# Varying a minibinder against a VOC domain protein

Let us begin with the surface that the binder covered: a stretch of strands and flanking loops on a VOC domain-containing protein from the Terrabacteria group. It offered aromatic and aliphatic side chains, interspersed with glycines, prolines and a few charges.

The target sequence: MSRATRITHVATVGIRVADQRKATEFYVGELGFEVRRDVPFGGGRWIEVAPPGATTTVALVPEGVPGGIRLATRDADADHADLRARGVDADAEVLRTGPGVPHMFAVRDPDGNDLIVVESS

The starting binder, 64 residues long: SKHRVRKAIVTYKPKDPKDNTLRRLEFEFSDDEPQDDYNLKLEIVYELVLILGPRVRGVKLIEN

Predicted complex (target, then binder):
Amino acid sequence: MSRATRITHVATVGIRVADQRKATEFYVGELGFEVRRDVPFGGGRWIEVAPPGATTTVALVPEGVPGGIRLATRDADADHADLRARGVDADAEVLRTGPGVPHMFAVRDPDGNDLIVVESS
Amino acid sequence: SKHRVRKAIVTYKPKDPKDNTLRRLEFEFSDDEPQDDYNLKLEIVYELVLILGPRVRGVKLIEN
Repeated sequence: MSRATRITHVATVGIRVADQRKATEFYVGELGFEVRRDVPFGGGRWIEVAPPGATTTVALVPEGVPGGIRLATRDADADHADLRARGVDADAEVLRTGPGVPHMFAVRDPDGNDLIVVESS
Repeated sequence: SKHRVRKAIVTYKPKDPKDNTLRRLEFEFSDDEPQDDYNLKLEIVYELVLILGPRVRGVKLIEN
């Protein structure tokens, strides 16, 4: 096998923001980004922004909500099996929830940073 | 299958191991929201569970 995984790109980079509205105004108004996701949940919103045409998004993560890096893969199940076989610190199981929610699992890098590997068509 | 989640509750520990106060994130799903919004919220719930990892103390999905 010549490839380490089927990860194709960084899907999302989470950054912590104090005020999602002000952050959105900056990224959209000053940097020319577009809002890609804006969905209410709990006591806040899940907001992702990106330059027009870009695949990778920046999530504007409110205080108290965990954020991280999402890695897109063409095949989460195959990557999970390969990474586990190599002794990578990955979750014991791939999370499989049903239609509309991609397969995913977490991986820890050598410094203990959490990365989410998410299947993308 | 026609079942839908109406509410998801994730209960978790703070990062500080000395802090035993449980924290909670609640997600509501309306009956008439677009399917894409529903799927995104559910994806976010599971991503948060994965990110929190061993700090998770409970995940409760309430369905119709």

The binder laid its first helix across this surface, while its second strand ran beside the target's F41 and G42. All structures and binding outcomes here were computed by a model, and none was measured at the bench. Each trial made one mutation in the parent sequence, meaning the best design up to that point.

## Trial 1: L50V

L50V left the ranking essentially unchanged. From the helix, leucine had rested against the target's L95, M104, F105 and I116. Valine kept those partners and added A106, although binder N39 and I51 lost contacts. The starting design remained the parent sequence.

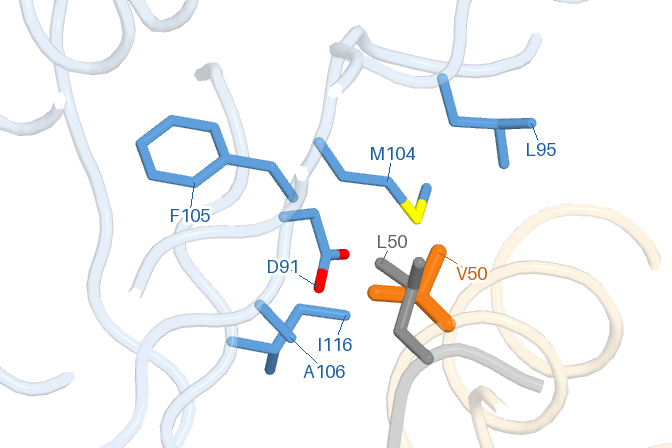
L50V, with the old side chain in gray, the new in orange, and target residues including L95, M104 and I116 in blue. Each close-up shows one of several predicted models, with close polar atoms joined by dashes; the description keeps to bonds found in a majority of the models.

## Trial 2: L40W

With L40W, the design ranked about level. The larger side chain kept this helix position against target R37 and V39 and also reached W46. Elsewhere, binder D37 gained a salt bridge to target R37, while binder E26 lost its backbone hydrogen bond to target G42. Leucine stayed.

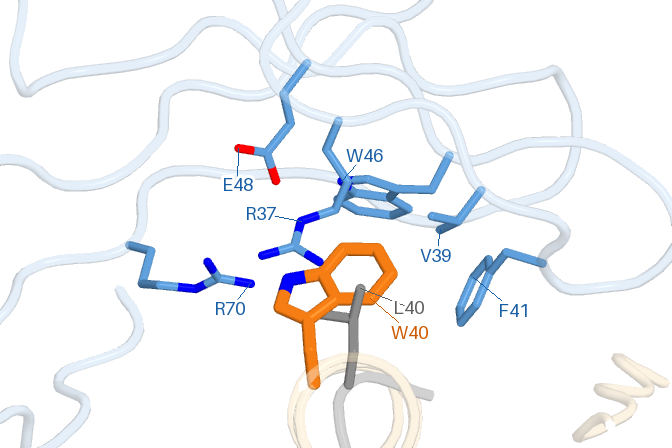
L40W beside target R37, V39 and W46.

## Trial 3: K41F

K41F, next along the helix, made no real difference and was set aside. Lysine had leaned on target V39, whereas the new ring only grazed the target's P40 and F41, probably burying too little surface to help.

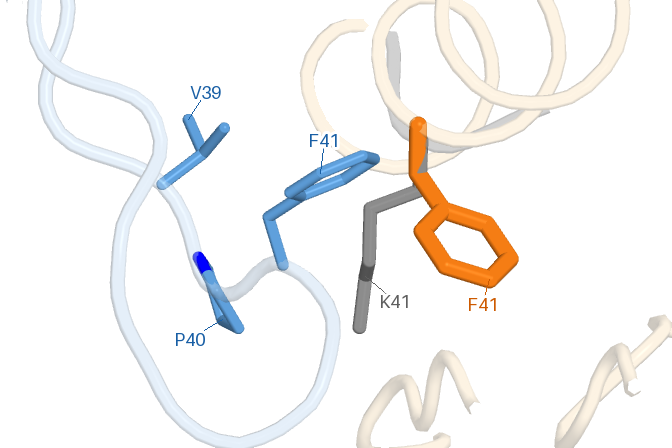
K41F with the target's V39, P40 and F41.

## Trial 4: I44L

I44L ranked higher and became the parent sequence. In the middle of the helix, isoleucine had touched target W46; leucine touched both W46 and F41. Binder K41 and V45 also settled against target F41, though E26 lost its backbone hydrogen bond. The two isomers differ in where they branch, so leucine's shape plausibly suited the aromatic pair better.

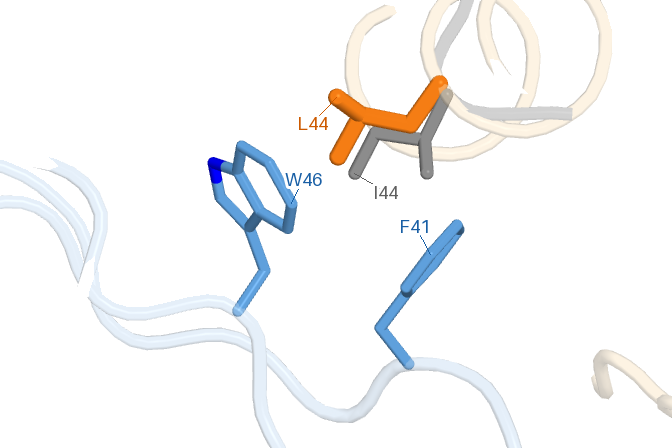
I44L beside target F41 and W46.

## Trial 5: E26D

The ranking held steady with E26D. On the second strand, glutamate now merely skimmed target G42 and G43, and the shorter aspartate did likewise. There seemed to be little to gain or lose, and glutamate was retained.

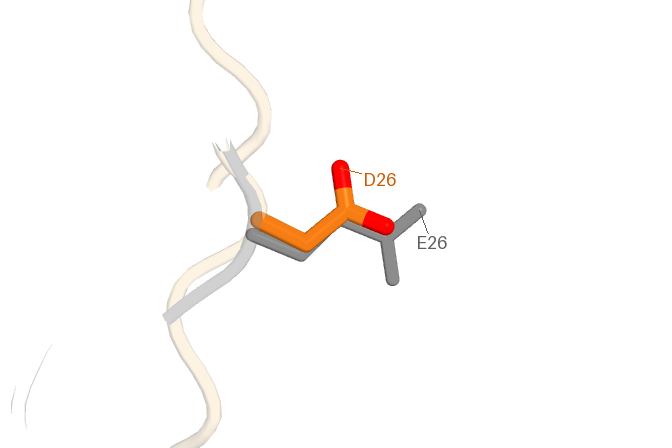
E26D, with no target residue close enough to be drawn.

## Trial 6: L40F

L40F ranked alongside the parent sequence and was not kept. Leucine had contacted target R37, and phenylalanine added V39 and W46, while binder L50 lost touch with target I116. As with tryptophan, a wider reach from this helix position brought no predicted benefit.

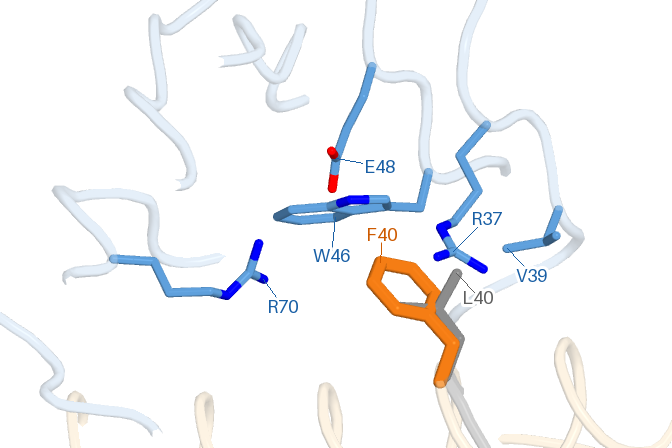
L40F near target R37, V39 and W46.

## Trial 7: L42K

With L42K, the modelled interface deteriorated, so leucine stayed. Both side chains lay against target V101, and the contacts alone did not explain the drop. One possibility is that a charge on this part of the helix was a poor match for a nonpolar neighbour.

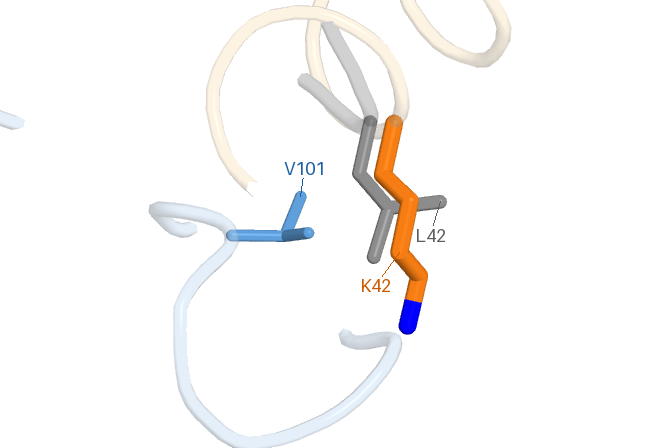
L42K next to target V101.

## Trial 8: F27L

F27L ranked lower and was dropped. Leucine preserved the second strand's contacts with target F41 and G42, but binder V45 came away from target F41. The larger ring may have helped strand and helix close together around that loop.

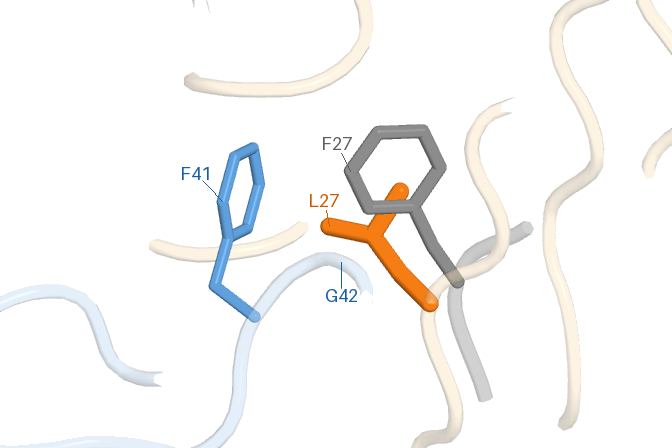
F27L beside target F41 and G42.

## Trial 9: E43Q

The modelled interface improved with E43Q, which was carried forward. From the helix, glutamate had formed a salt bridge with target R70 and rested on P102. Glutamine kept only the proline contact, while binder L40 regained target V39. How could giving up a salt bridge help? Binder E47 already paired with that arginine, so another acid nearby may have cost more in lost hydration than it returned.

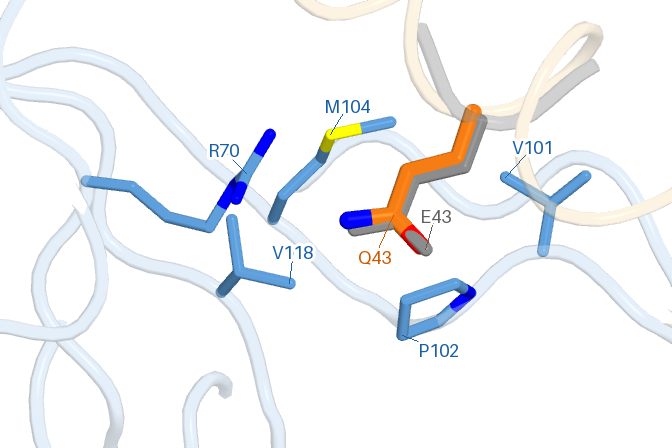
E43Q among target R70, P102 and M104.

## Trial 10: L48K

L48K scarcely moved the ranking and was not adopted. Lysine kept this helix position on target P66, hydrogen-bonded to its backbone and reached W46. Meanwhile, binder K41 and V45 withdrew from target F41, so gains and losses perhaps cancelled.

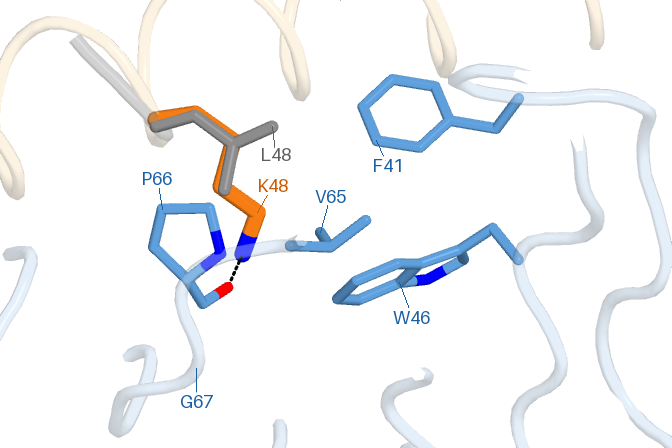
L48K with target F41, W46 and P66.

## Trial 11: L25H

L25H came out about even. Leucine, on the second strand, had only brushed target G64 and P66. Histidine made a hydrogen bond to the G64 backbone, but binder Y12 lost its own bond there, and some packing disappeared elsewhere. It looked like a trade, and the parent sequence stood.

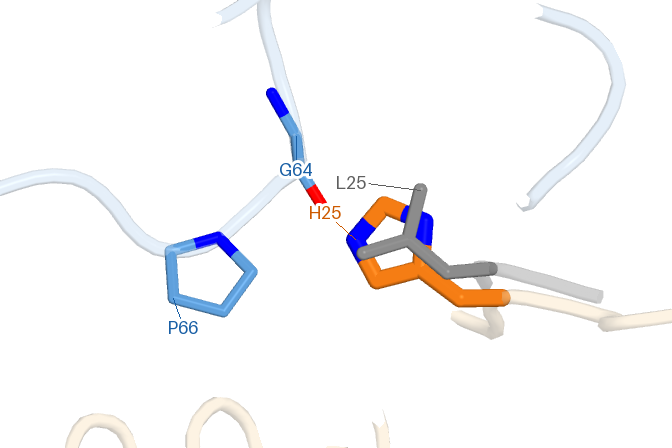
L25H near target G64 and P66.

## Trial 12: Y46L

After Y46L, the design ranked much as before. Tyrosine had extended from the helix to target L95, T97 and M104, and leucine retained L95 and T97. The ring therefore appeared dispensable, although tyrosine remained in the parent sequence.

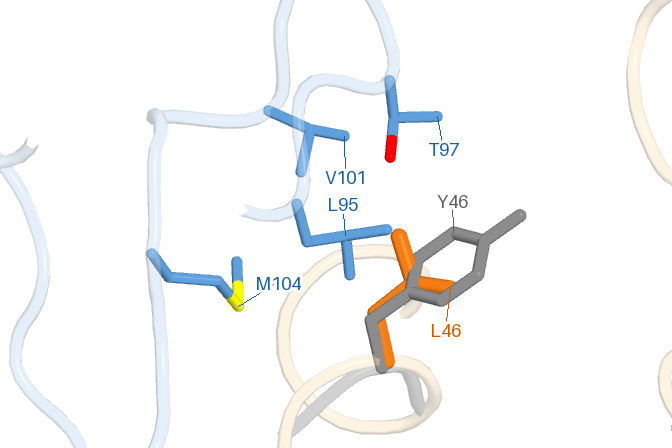
Y46L beside target L95, T97 and M104.

## Trial 13: L44G

L44G ranked far lower and was discarded. Without a side chain, this position lost target W46 and hardly reached F41. Glycine probably left a gap against those rings, and its flexibility may also have weakened the helix.

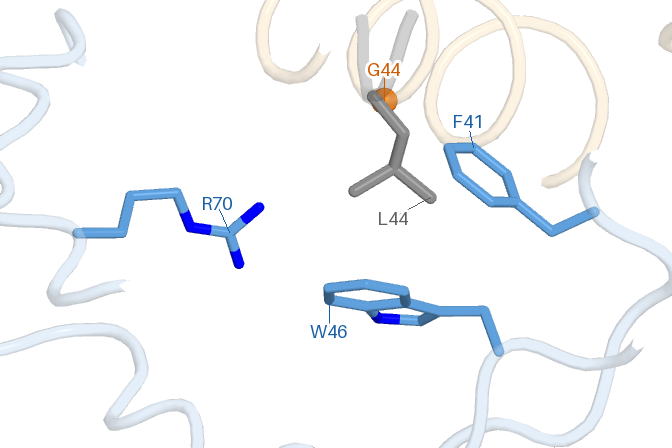
L44G with target F41, W46 and R70.

## Trial 14: L48I

L48I ranked higher and entered the parent sequence. Where leucine had met only target P66, isoleucine met F41, V65 and P66. Binder L25 also came onto target P66, though Y12 lost its hydrogen bond to target G64. Branching close to the backbone may have let this helix residue fill the space between the two target loops.

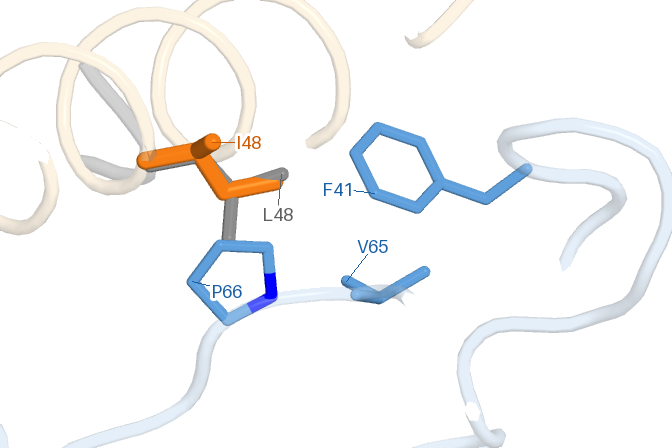
L48I among target F41, V65 and P66.

## Trial 15: Q43Y

With Q43Y, the modelled interface deteriorated sharply, and glutamine stayed. Tyrosine kept target P102, added packing against R70, M104 and V118, and hydrogen-bonded to R70. Those richer contacts did not account for the result; perhaps the rigid ring was too bulky for the helix to sit comfortably.

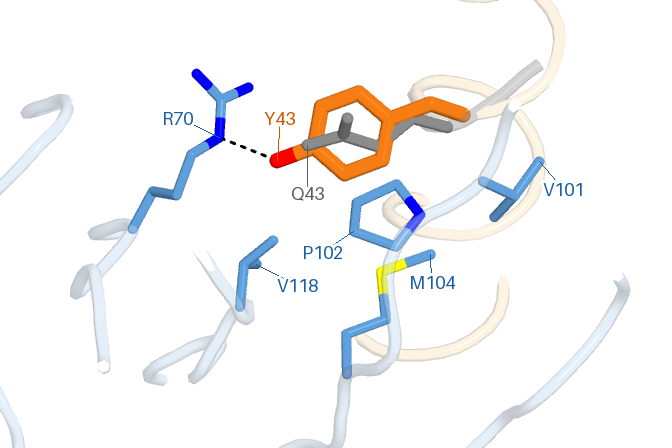
Q43Y beside target R70, P102, M104 and V118.

## Trial 16: V10I

V10I had no appreciable effect on the ranking and was left out. Neither side chain, on the first strand, made lasting contact with the target, although binder I48 slipped off target V65.

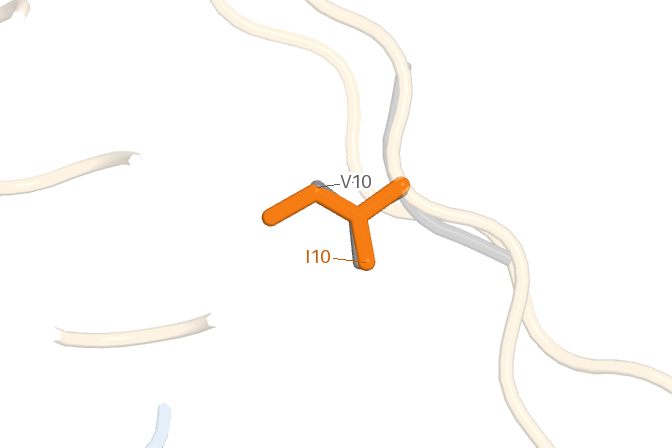
V10I, with no target residue near enough to be shown.

## Trial 17: D36E

D36E ranked on a par with the parent sequence. Near the start of the helix, neither acid engaged the target consistently, and binder I48 again lost target V65. Aspartate was kept.

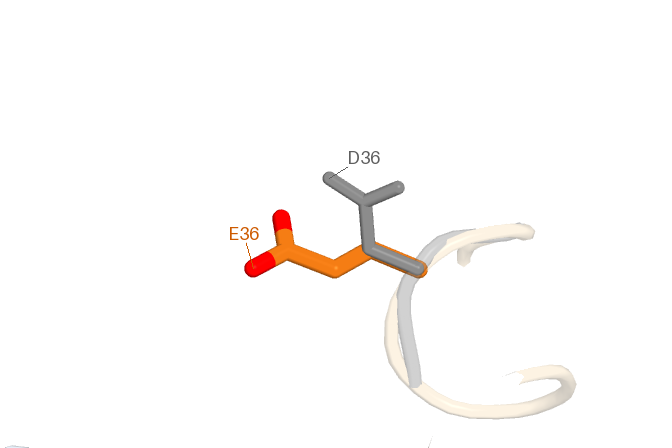
D36E, with no target residue within drawing range.

## E43Q+I44L+L48I together

The best design overall carried E43Q+I44L+L48I. It ranked far higher than the start, and its interface was predicted with confidence.

Its sequence: SKHRVRKAIVTYKPKDPKDNTLRRLEFEFSDDEPQDDYNLKLQLVYEIVLILGPRVRGVKLIEN

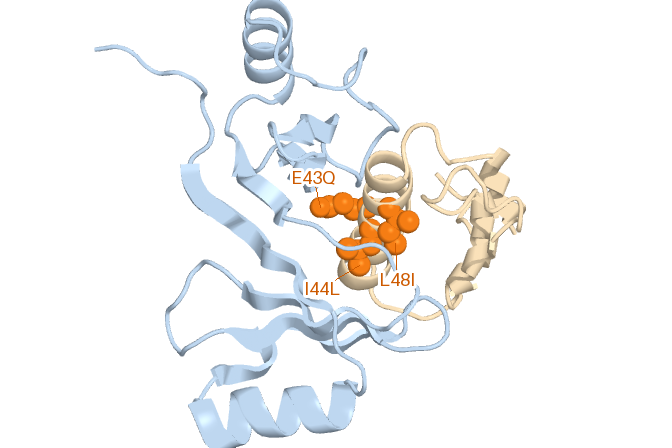
The whole final complex, with the target in pale blue, the binder in pale orange and the side chains of E43Q+I44L+L48I as orange spheres.

So what did this target want? The predictions favored a helix with well-fitted nonpolar side chains: leucine at binder position 44 against target F41 and W46, and isoleucine at 48 against target F41, V65 and P66. In support, they preferred phenylalanine to leucine at 27, leucine to lysine at 42, and a neutral, modestly sized glutamine at 43. Binder E47 paired with target R70, and I51 lay against the target's strands and P66 loop, but neither was varied.

Binder positions 25, 26, 40, 41, 46 and 50 tolerated the substitutions tried, as did 10 and 36, which made no steady contact. The choices to avoid were chiefly glycine at 44 and tyrosine at 43. Extra contacts or hydrogen bonds were no guarantee of better predicted binding; what the predictions favored was a close fit around the target's aromatic pair, with neither charge nor bulk at binder position 43.